Researcher: The site on the ribosomal processing cysteine protease Prp from Anaerococcus mixes greasy side chains with charged ones across strands and a helix. How can an antibody Fv cover the first kind without leaving the second short of water or partners?

The target sequence is: MINVDLLIKEGRTVGYEIRGHADFAEHGTDIVCSAVTILAYTCINTLDKYVTDVDFIDDGDILKLKTCENSKEVDVVFDYFETGIQTLLGNYSDYVKLNYKET

The starting design is: VH: EVQLVESGGGLVQPGRSLRLSCTASGFIFHLYAMDWVRQAPGKGLEWVAEIDNQANGYHTEYAESVKGRFTISRDDSKSIVYLQMNSLRTEDTALYYCTRQPLSTDDDDDIKAMGVWGKGTTVTVSS VL: DIQMTQSPSSVSASVGDRVTITCRASQSIRNNLNWYQQKPGKAPKLLIYKASSLHSGVPSRFSGSGSGTDFTLTISSLQPEDFASYFCQQSYSYPFTFGGGTKVEME

Folding the sequences together gives this model.
């Protein structure tokens, strides 16, 4: 089970925390893990075009992304990320869970 | 400013129907689970129904006293939650509140509480 | 349904008093208990969730304790604005039932 937490502060999305892995028997071909990974890295790489300060941590157990900058562009990038996870839930809800966490 | 504004209450005869609406503003609506809670005149509080967010599949739950007669629903594009009330009885007479549940925090998961309340809309069922 | 028994039904108190309200569940609800305050003519406000977690903006003189079946709301030093009715609610299982309420009134 991959857990995706969107971090919420004062009614806006300010980041994510992603932990866990899908329980597939086949190594190196985890479709769900690959989909979540590309959404996560596309999110940070796109944010880097619009903000100067992004906190990103990949410690092997968790991916964390957080920014204190606010803008319409940041809101749209996180909206895109959330929409990507929701799209994945449509077919893979046994392997991915989306939560919202107030920080 | 976070606001919940209920409407659609009124005086109605037993057996009739009403539809309550709750218009939300000042927050990202689709993140939150929403409830209806009612309070009969001079009485305590009674939880009526819950509708969960999209991420939890819009799951609904009802108090036994209203199951089969009331339907909670939501329209995230309009930021509105509804309560369709059919086959109304005099016992349904109450002030109906729309409520919003809190999000999880670092310390607490799955918070099922009524964190934000509207002012309510009055439903009176009498002959 | 899980029944919530709240006591006392009313209490007369003065400003500065320590007030204790209890709530008992008909079966274990772990820590899934909420406390609300309601002033006449107003909507309820959430005070405490998960038995002891203080909701945002709630003064620190309010505290909650307990787990399982027995729960307590404590106001350490009653203020004039604390004269109100108080309700507990379990949120362990549907339907989310409320206690009958406790009215805190001026002595």
């Amino acid at each position: 089970m991959i857990n995706v937490d969107l971090l919420i502060k004062e009614g806006r999305t300010v980041g994510y925390e992603i932990r866990g892995h899908a329980d597939f028997a086949e190594h190196g071909t985890d479709i769900v893990c690959s989909a979540v990974t590309i959404l996560a890295y596309t999110c940070i790489n796109t944010l880097d075009k619009y903000v100067t300060d992004v906190d990103f941590i990949d410690d092997g157990d968790i991916l964390k992304l957080k920014t204190c900058e606010n803008s319409k562009e940041v809101d749209v990038v996180f909206d895109y990320f959330e929409t990507g996870i929701q799209t994945l839930l449509g077919n893979y809800s046994d392997y991915v869970k989306l939560n919202y966490k107030e920080t | 400013e976070v606001q919940l504004v209920e409407s659609g209450g009124g005086l109605v005869q037993p057996g009739r129907s009403l539809r309550l609406s709750c218009t939300a503003s000042g927050f990202i609506f689709h993140l939150y689970a929403m409830d209806w809670v009612r309070q009969a005149p001079g009485k305590g509080l009674e939880w009526v129904a819950e509708i969960d967010n999209q991420a939890n599949g819009y799951h609904t739950e009802y108090a036994e006293s209203v199951k089969g007669r009331f339907t909670i629903s939501r329209d995230d594009s309009k930021s509105i939650v509804y309560l369709q009330m059919n086959s109304l009885r005099t016992e349904d007479t109450a002030l109906y509140y729309c409520t919003r549940q809190p999000l999880s925090t670092d310390d607490d998961d799955d918070i099922k509480a009524m964190g934000v309340w509207g002012k309510g809309t009055t439903v009176t069922v009498s002959s | 349904d899980i029944q919530m028994t709240q006591s006392p039904s009313s209490v007369s108190a003065s400003v500065g008093d320590r007030v204790t309200i209890t709530c008992r569940a008909s079966q274990s609800i772990r820590n899934n208990l909420n406390w609300y305050q309601q002033k006449p003519g107003k909507a309820p406000k959430l005070l405490i969730y998960k038995a002891s977690s203080l909701h945002s903006g709630v003064p620190s003189r309010f505290s909650g304790s307990g787990s399982g079946t027995d729960f307590t709301l404590t106001i350490s030093s009653l203020q004039p604005e604390d004269f109100a009715s108080y309700f507990c609610q379990q949120s362990y299982s549907y339907p989310f039932t409320f206690g009958g309420g406790t009215k805190v009134e001026m002595e």

Modeller: Every structure and binding outcome here comes from computation, not measurement. HC and LC are the binder's heavy and light chains, numbered sequentially rather than by an antibody scheme.

At the start, HC Leu31 and HC Leu103 both rest against target Ile8 and Tyr100. HC Ala55 meets target Leu98 and Tyr100, and HC Ile28 lies on target Gly11. Among the polar contacts, HC His30 hydrogen-bonds to target Glu82, HC Ser104 shares a backbone hydrogen bond with target Glu102, and HC Asp106 forms a salt bridge with target Lys101.

Researcher: Would HC I28V bind better or worse than the starting design?

Modeller: Worse, by prediction. HC Ile28, in CDR-H1, leans on Gly11 in a target loop. The valine cannot be placed reliably, but it is one carbon smaller and may fall short of a glycine, which has no side chain to meet it.

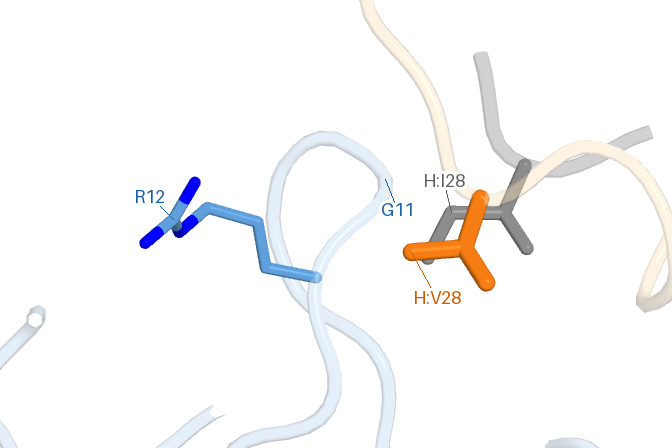
HC I28V near target Gly11 and Arg12, with the old side chain gray, the new one orange and target residues blue. Dashes in these pictures mark polar contacts in a single prediction; a bond that most other predictions lack is treated as absent in the text.

Researcher: Should I expect HC L103N to leave binding intact, or alter it?

Modeller: Expect it to become far worse. HC Leu103, in CDR-H3, covers Ile8 and Tyr100 on the target's strands. Asparagine's position is uncertain, but its polar amide is probably a poor substitute for leucine's fit against these hydrophobic groups.

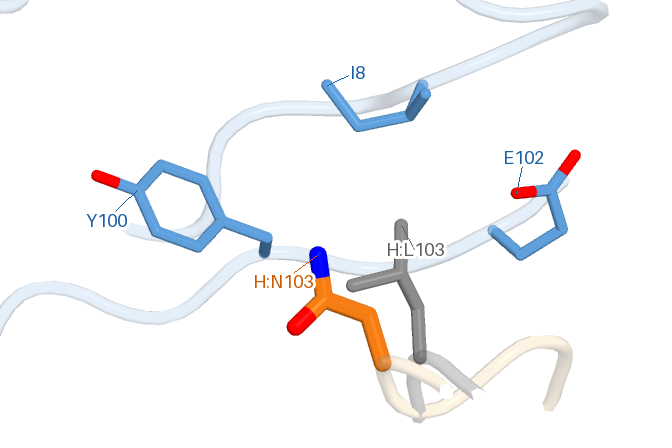
HC L103N laid onto the earlier design's pose, with target Ile8, Tyr100 and Glu102.

Researcher: Does HC H30Y damage the interface?

Modeller: Yes, predicted binding suffers. HC His30, in CDR-H1, both touches and hydrogen-bonds to Glu82 on a target helix. Tyrosine can also donate a hydrogen bond, but its hydroxyl lies farther from the backbone and may overshoot. No dependable structure confirms that.

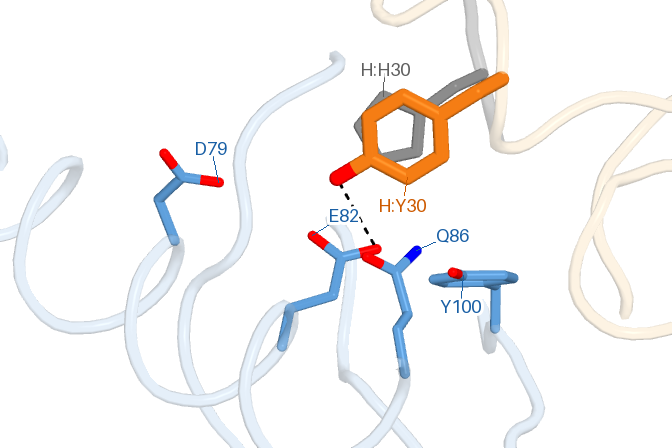
HC H30Y with target Asp79, Glu82, Gln86 and Tyr100.

Researcher: Is HC I28H together with HC H30K bad news for binding?

Modeller: Yes, the pair is predicted to bind worse. It replaces the residues touching target Gly11 and Glu82, and the new contacts are unresolved. Lysine could in principle pair with glutamate, but its effect cannot be separated from that of the new histidine.

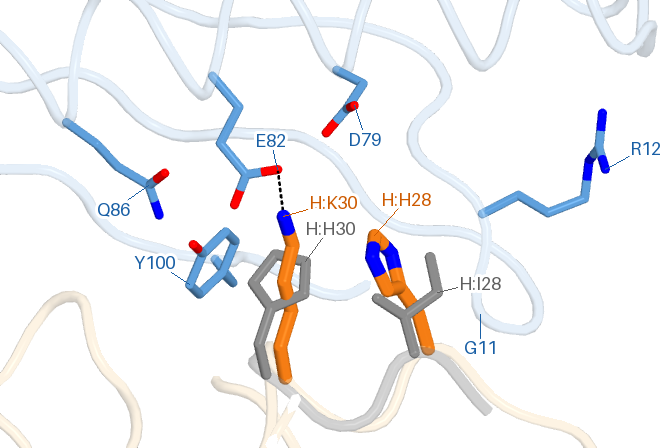
HC I28H and H30K with target Gly11, Arg12, Glu82 and nearby residues.

Researcher: Does HC H30K with HC L103Y hold the target more tightly?

Modeller: Seemingly not; the modelled grip loosens greatly. The partner of target Glu82 and the leucine over target Ile8 and Tyr100 go at once, and neither replacement has a trustworthy position. Either or both could be responsible.

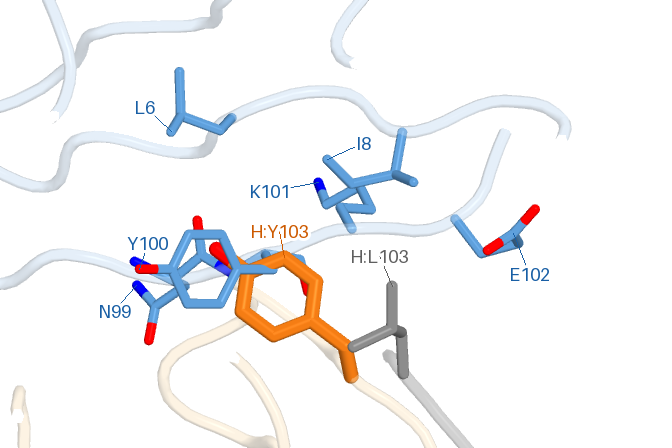
HC L103Y laid onto the earlier design's pose, with target residues including Leu6, Ile8 and Tyr100.

Researcher: What's HC T105A likely to do to binding?

Modeller: Diminish it sharply, according to the prediction. HC Thr105, in CDR-H3, only grazes target Lys101 and Glu102, and alanine's placement is unclear, so contacts do not explain a loss this large. Threonine's hydroxyl or branching may help shape the loop.

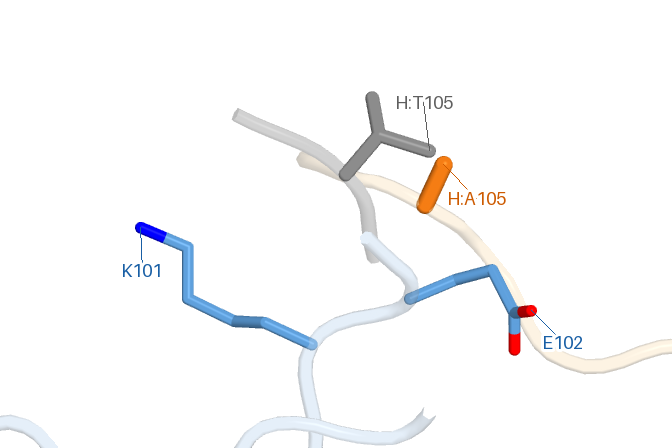
HC T105A beside target Lys101 and Glu102.

Researcher: Would HC N53I bind better or worse than the best design so far?

Modeller: It is predicted to bind worse. HC Asn53, in CDR-H2, makes only marginal contact with target Tyr100, and nothing firm can be said of where isoleucine sits. The cause is unclear, though added hydrophobicity near an aromatic ring is evidently not enough.

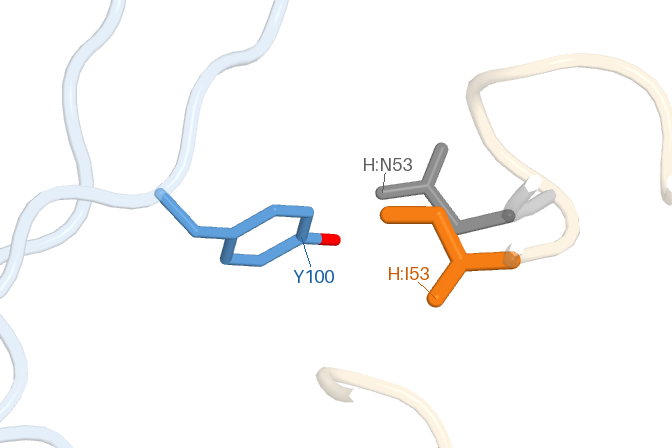
HC N53I beside target Tyr100.

Researcher: Should I expect HC A55Y with HC S104K to leave binding intact?

Modeller: No, expect it to be much weaker. HC Ala55, in CDR-H2, fits against target Leu98 and Tyr100, while HC Ser104, in CDR-H3, bonds backbone to backbone with target Glu102. Both replacements are much larger and might crowd these close approaches, but their arrangement is uncertain and neither can be singled out.

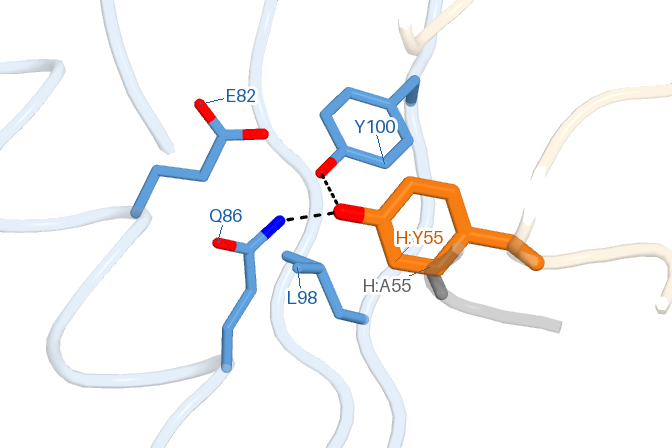
HC A55Y with target Glu82, Gln86, Leu98 and Tyr100.

Researcher: Do HC I28L and HC Q54K together damage the interface?

Modeller: No, they benefit predicted binding, and both are carried forward in the best design so far. HC Leu28 lies on target Gly11 as isoleucine does, and HC Lys54, in CDR-H2, brushes target Gln86 as lightly as glutamine. Such similar contacts do not explain the gain or show which change supplies it.

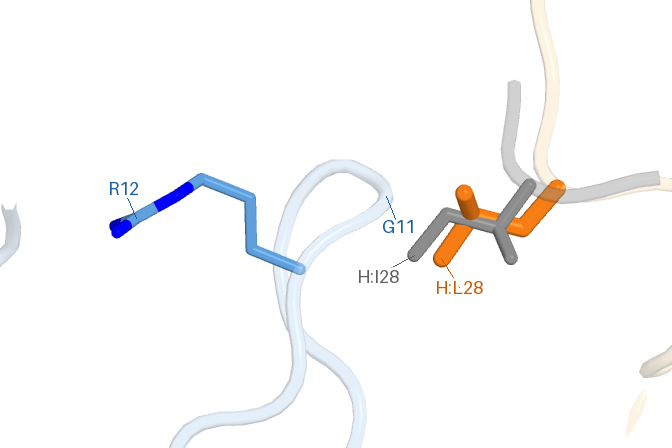
HC I28L near target Gly11 and Arg12.

Researcher: On that design, is HC L103Y alone bad news?

Modeller: Yes, computed binding is far worse. Here HC Leu103 nestles against target Ile8, Tyr100 and Glu102. Tyrosine has no well-defined placement, and its long, flat ring may not fit the space. This step shows it can do harm without an accompanying change.

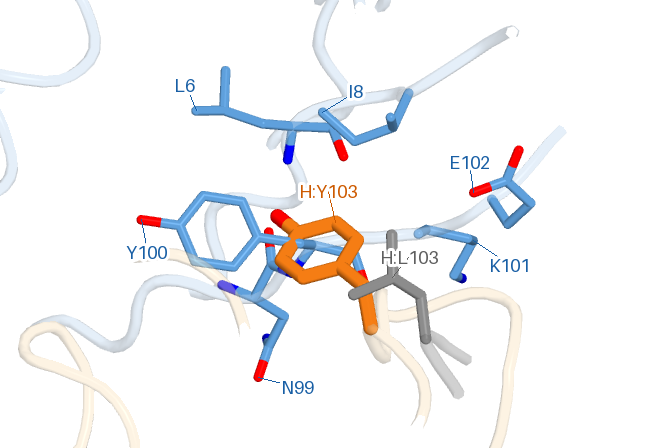
HC L103Y overlaid on the earlier design's pose, with target residues including Ile8, Tyr100 and Glu102.

Researcher: Does HC H30Y tighten the hold in this new background?

Modeller: Seemingly not; the predicted hold is far looser. HC His30 still hydrogen-bonds to target Glu82 in the best design so far, while tyrosine's contacts are again undetermined. Losses in both backgrounds suggest that the compact imidazole suits this carboxylate.

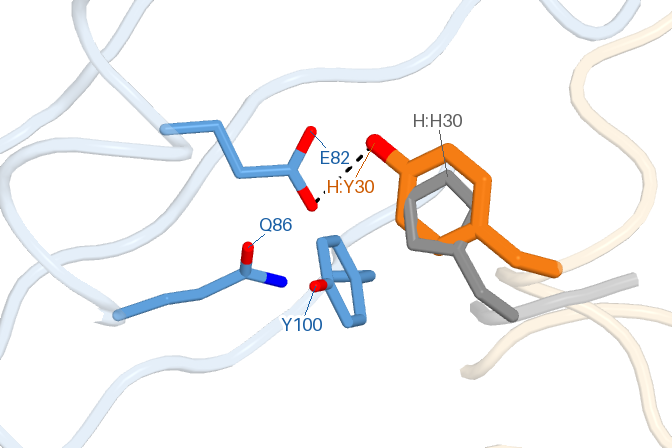
HC H30Y with target Glu82, Gln86 and Tyr100.

Researcher: What is HC Y32R likely to do?

Modeller: Greatly reduce predicted binding. HC Tyr32, in CDR-H1, scarcely reaches target Glu102, and arginine shows no reliable pairing with that acid. The contacts leave the loss unexplained; perhaps the ring supports the binder's own loops.

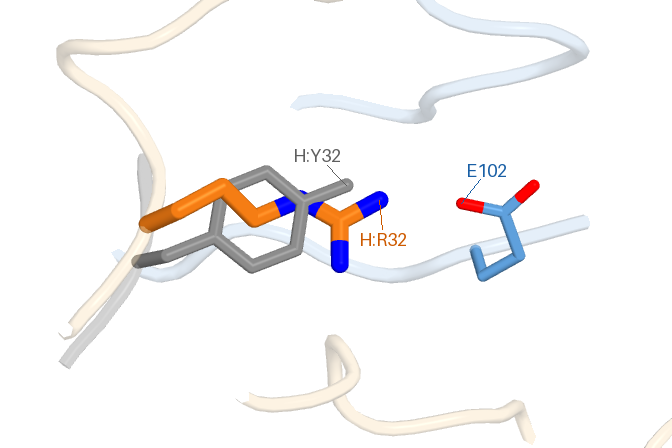
HC Y32R beside target Glu102.

Researcher: Would HC L103K bind better or worse than the best design so far?

Modeller: Far worse, as modelled. HC Leu103 touches target Glu102 as well as Ile8 and Tyr100, but a nearby acid need not make a good home for lysine. Its location is doubtful, and burying its charge against the hydrophobic pair would probably be costly.

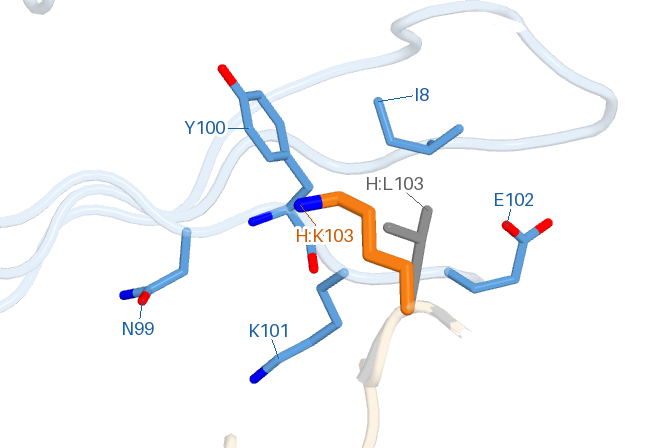
HC L103K laid onto the earlier design's pose, with target residues including Ile8, Tyr100 and Glu102.

Researcher: Should I expect HC L103I to preserve binding, or shift it?

Modeller: Expect a large shift for the worse. Isoleucine has leucine's atoms but branches one carbon nearer the backbone, and it does not convincingly reproduce the contacts with target Ile8, Tyr100 and Glu102. I infer that this position depends on shape as well as hydrophobicity.

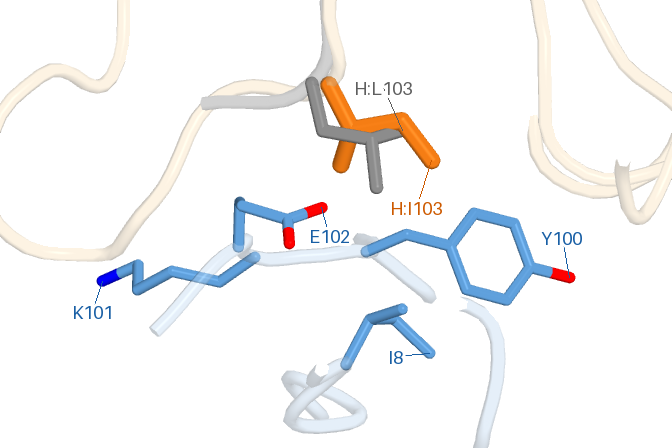
HC L103I laid onto the earlier design's pose, with target Ile8, Tyr100, Lys101 and Glu102.

Researcher: Does HC K54F harm the interface?

Modeller: No, it is predicted to improve binding, and it joins the best design so far. Where HC Lys54 only skims Gln86 on the target helix, HC Phe54 packs against it. A rigid ring plausibly offers the glutamine a broader surface than a flexible, charged chain does. Even a polar target residue can serve as a packing partner.

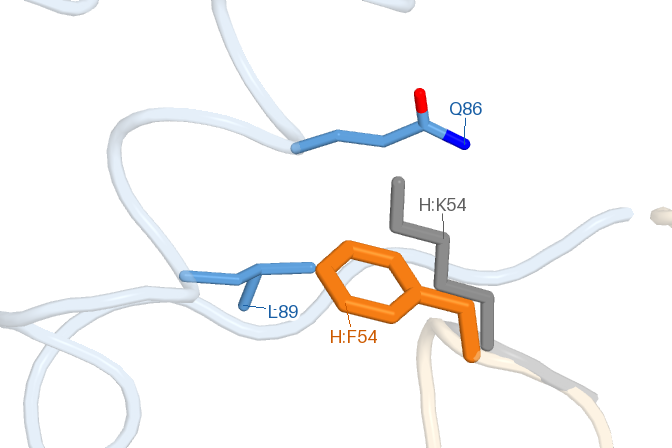
HC K54F with target Gln86 and Leu89.

Researcher: Is HC N56E with HC S104T bad news for binding?

Modeller: Yes, the prediction is far worse. HC Asn56, in CDR-H2, lightly touches target Lys97, and HC Ser104 makes the backbone bond to target Glu102. Neither new residue can be located with confidence. Threonine's extra methyl might disturb that bond, but the glutamate could equally be at fault.

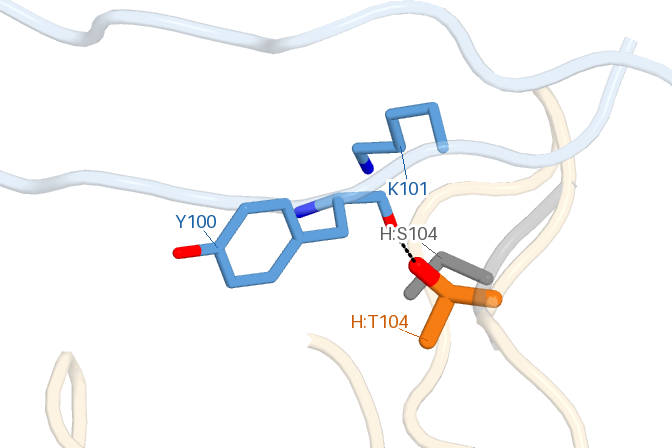
HC S104T beside target Tyr100 and Lys101.

Researcher: Does HC L31V hold on to the target more tightly?

Modeller: Seemingly yes; predicted binding improves, and the change is kept. In CDR-H1, HC Leu31 contacts target Ile8 and Tyr100, whereas valine retains only Tyr100. Meanwhile HC Leu28 gains contact with target Ile8 and Arg12. The smaller side chain may let its neighbour settle closer, so a change is best judged across the whole loop.

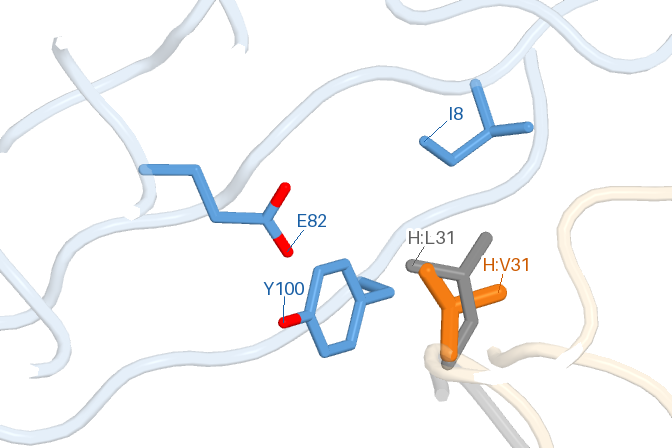
HC L31V with target Ile8, Glu82 and Tyr100.

Researcher: What are HC L103Y and HC T105Q together likely to do?

Modeller: Weaken computed binding severely. They replace the leucine seated on target Ile8, Tyr100 and Glu102 and the threonine at the fringe of target Lys101 and Glu102, leaving no clear picture of the new contacts. The loss agrees with that from tyrosine alone, and glutamine's share is unknown.

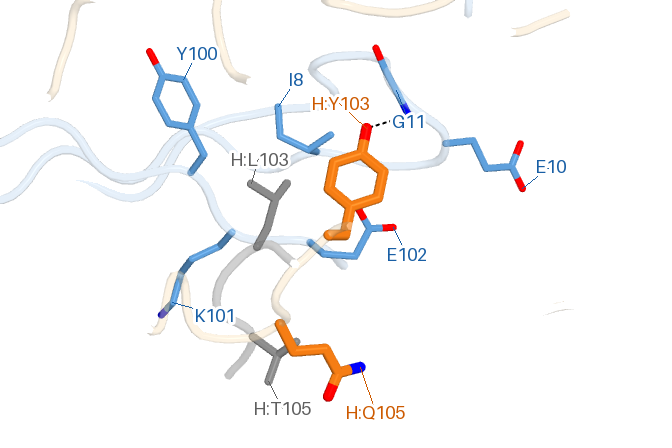
HC L103Y and T105Q with target residues including Ile8, Tyr100, Lys101 and Glu102.

Researcher: Which design ranks best overall?

Modeller: The one carrying HC I28L, L31V and Q54F, with LC unchanged. It is predicted to bind far better than the start, and its interface is modelled with confidence.

Its sequence is: VH: EVQLVESGGGLVQPGRSLRLSCTASGFLFHVYAMDWVRQAPGKGLEWVAEIDNFANGYHTEYAESVKGRFTISRDDSKSIVYLQMNSLRTEDTALYYCTRQPLSTDDDDDIKAMGVWGKGTTVTVSS VL: DIQMTQSPSSVSASVGDRVTITCRASQSIRNNLNWYQQKPGKAPKLLIYKASSLHSGVPSRFSGSGSGTDFTLTISSLQPEDFASYFCQQSYSYPFTFGGGTKVEME

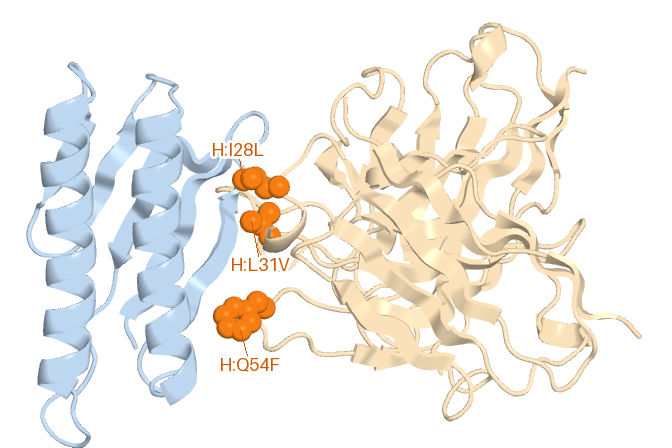
The final complex, with the target pale blue, the binder pale orange and the side chains that differ from the start as orange spheres.

Researcher: What does this target want from a binder?

Modeller: The predictions favor closely fitted aliphatic side chains over its strands: HC Leu103 on target Ile8, Tyr100 and Glu102, a compact HC Val31 on target Tyr100, and HC Leu28 spanning target Ile8 and Arg12 and the loop residue Gly11. At the helix, they favor histidine at HC 30 to hydrogen-bond with target Glu82 and a phenylalanine ring at HC 54 against target Gln86. The best design also retains the small HC Ala55 on target Leu98, the backbone bond from HC Ser104 to target Glu102, and the salt bridge from HC Asp106 to target Lys101, though no step isolates these.

They disfavor polar, charged, aromatic or differently branched replacements for HC Leu103, along with tyrosine at HC 30 and valine at HC 28. They also favor keeping HC Tyr32, Asn53 and Thr105, where the replacements tried cost predicted binding even though these residues hardly meet the target.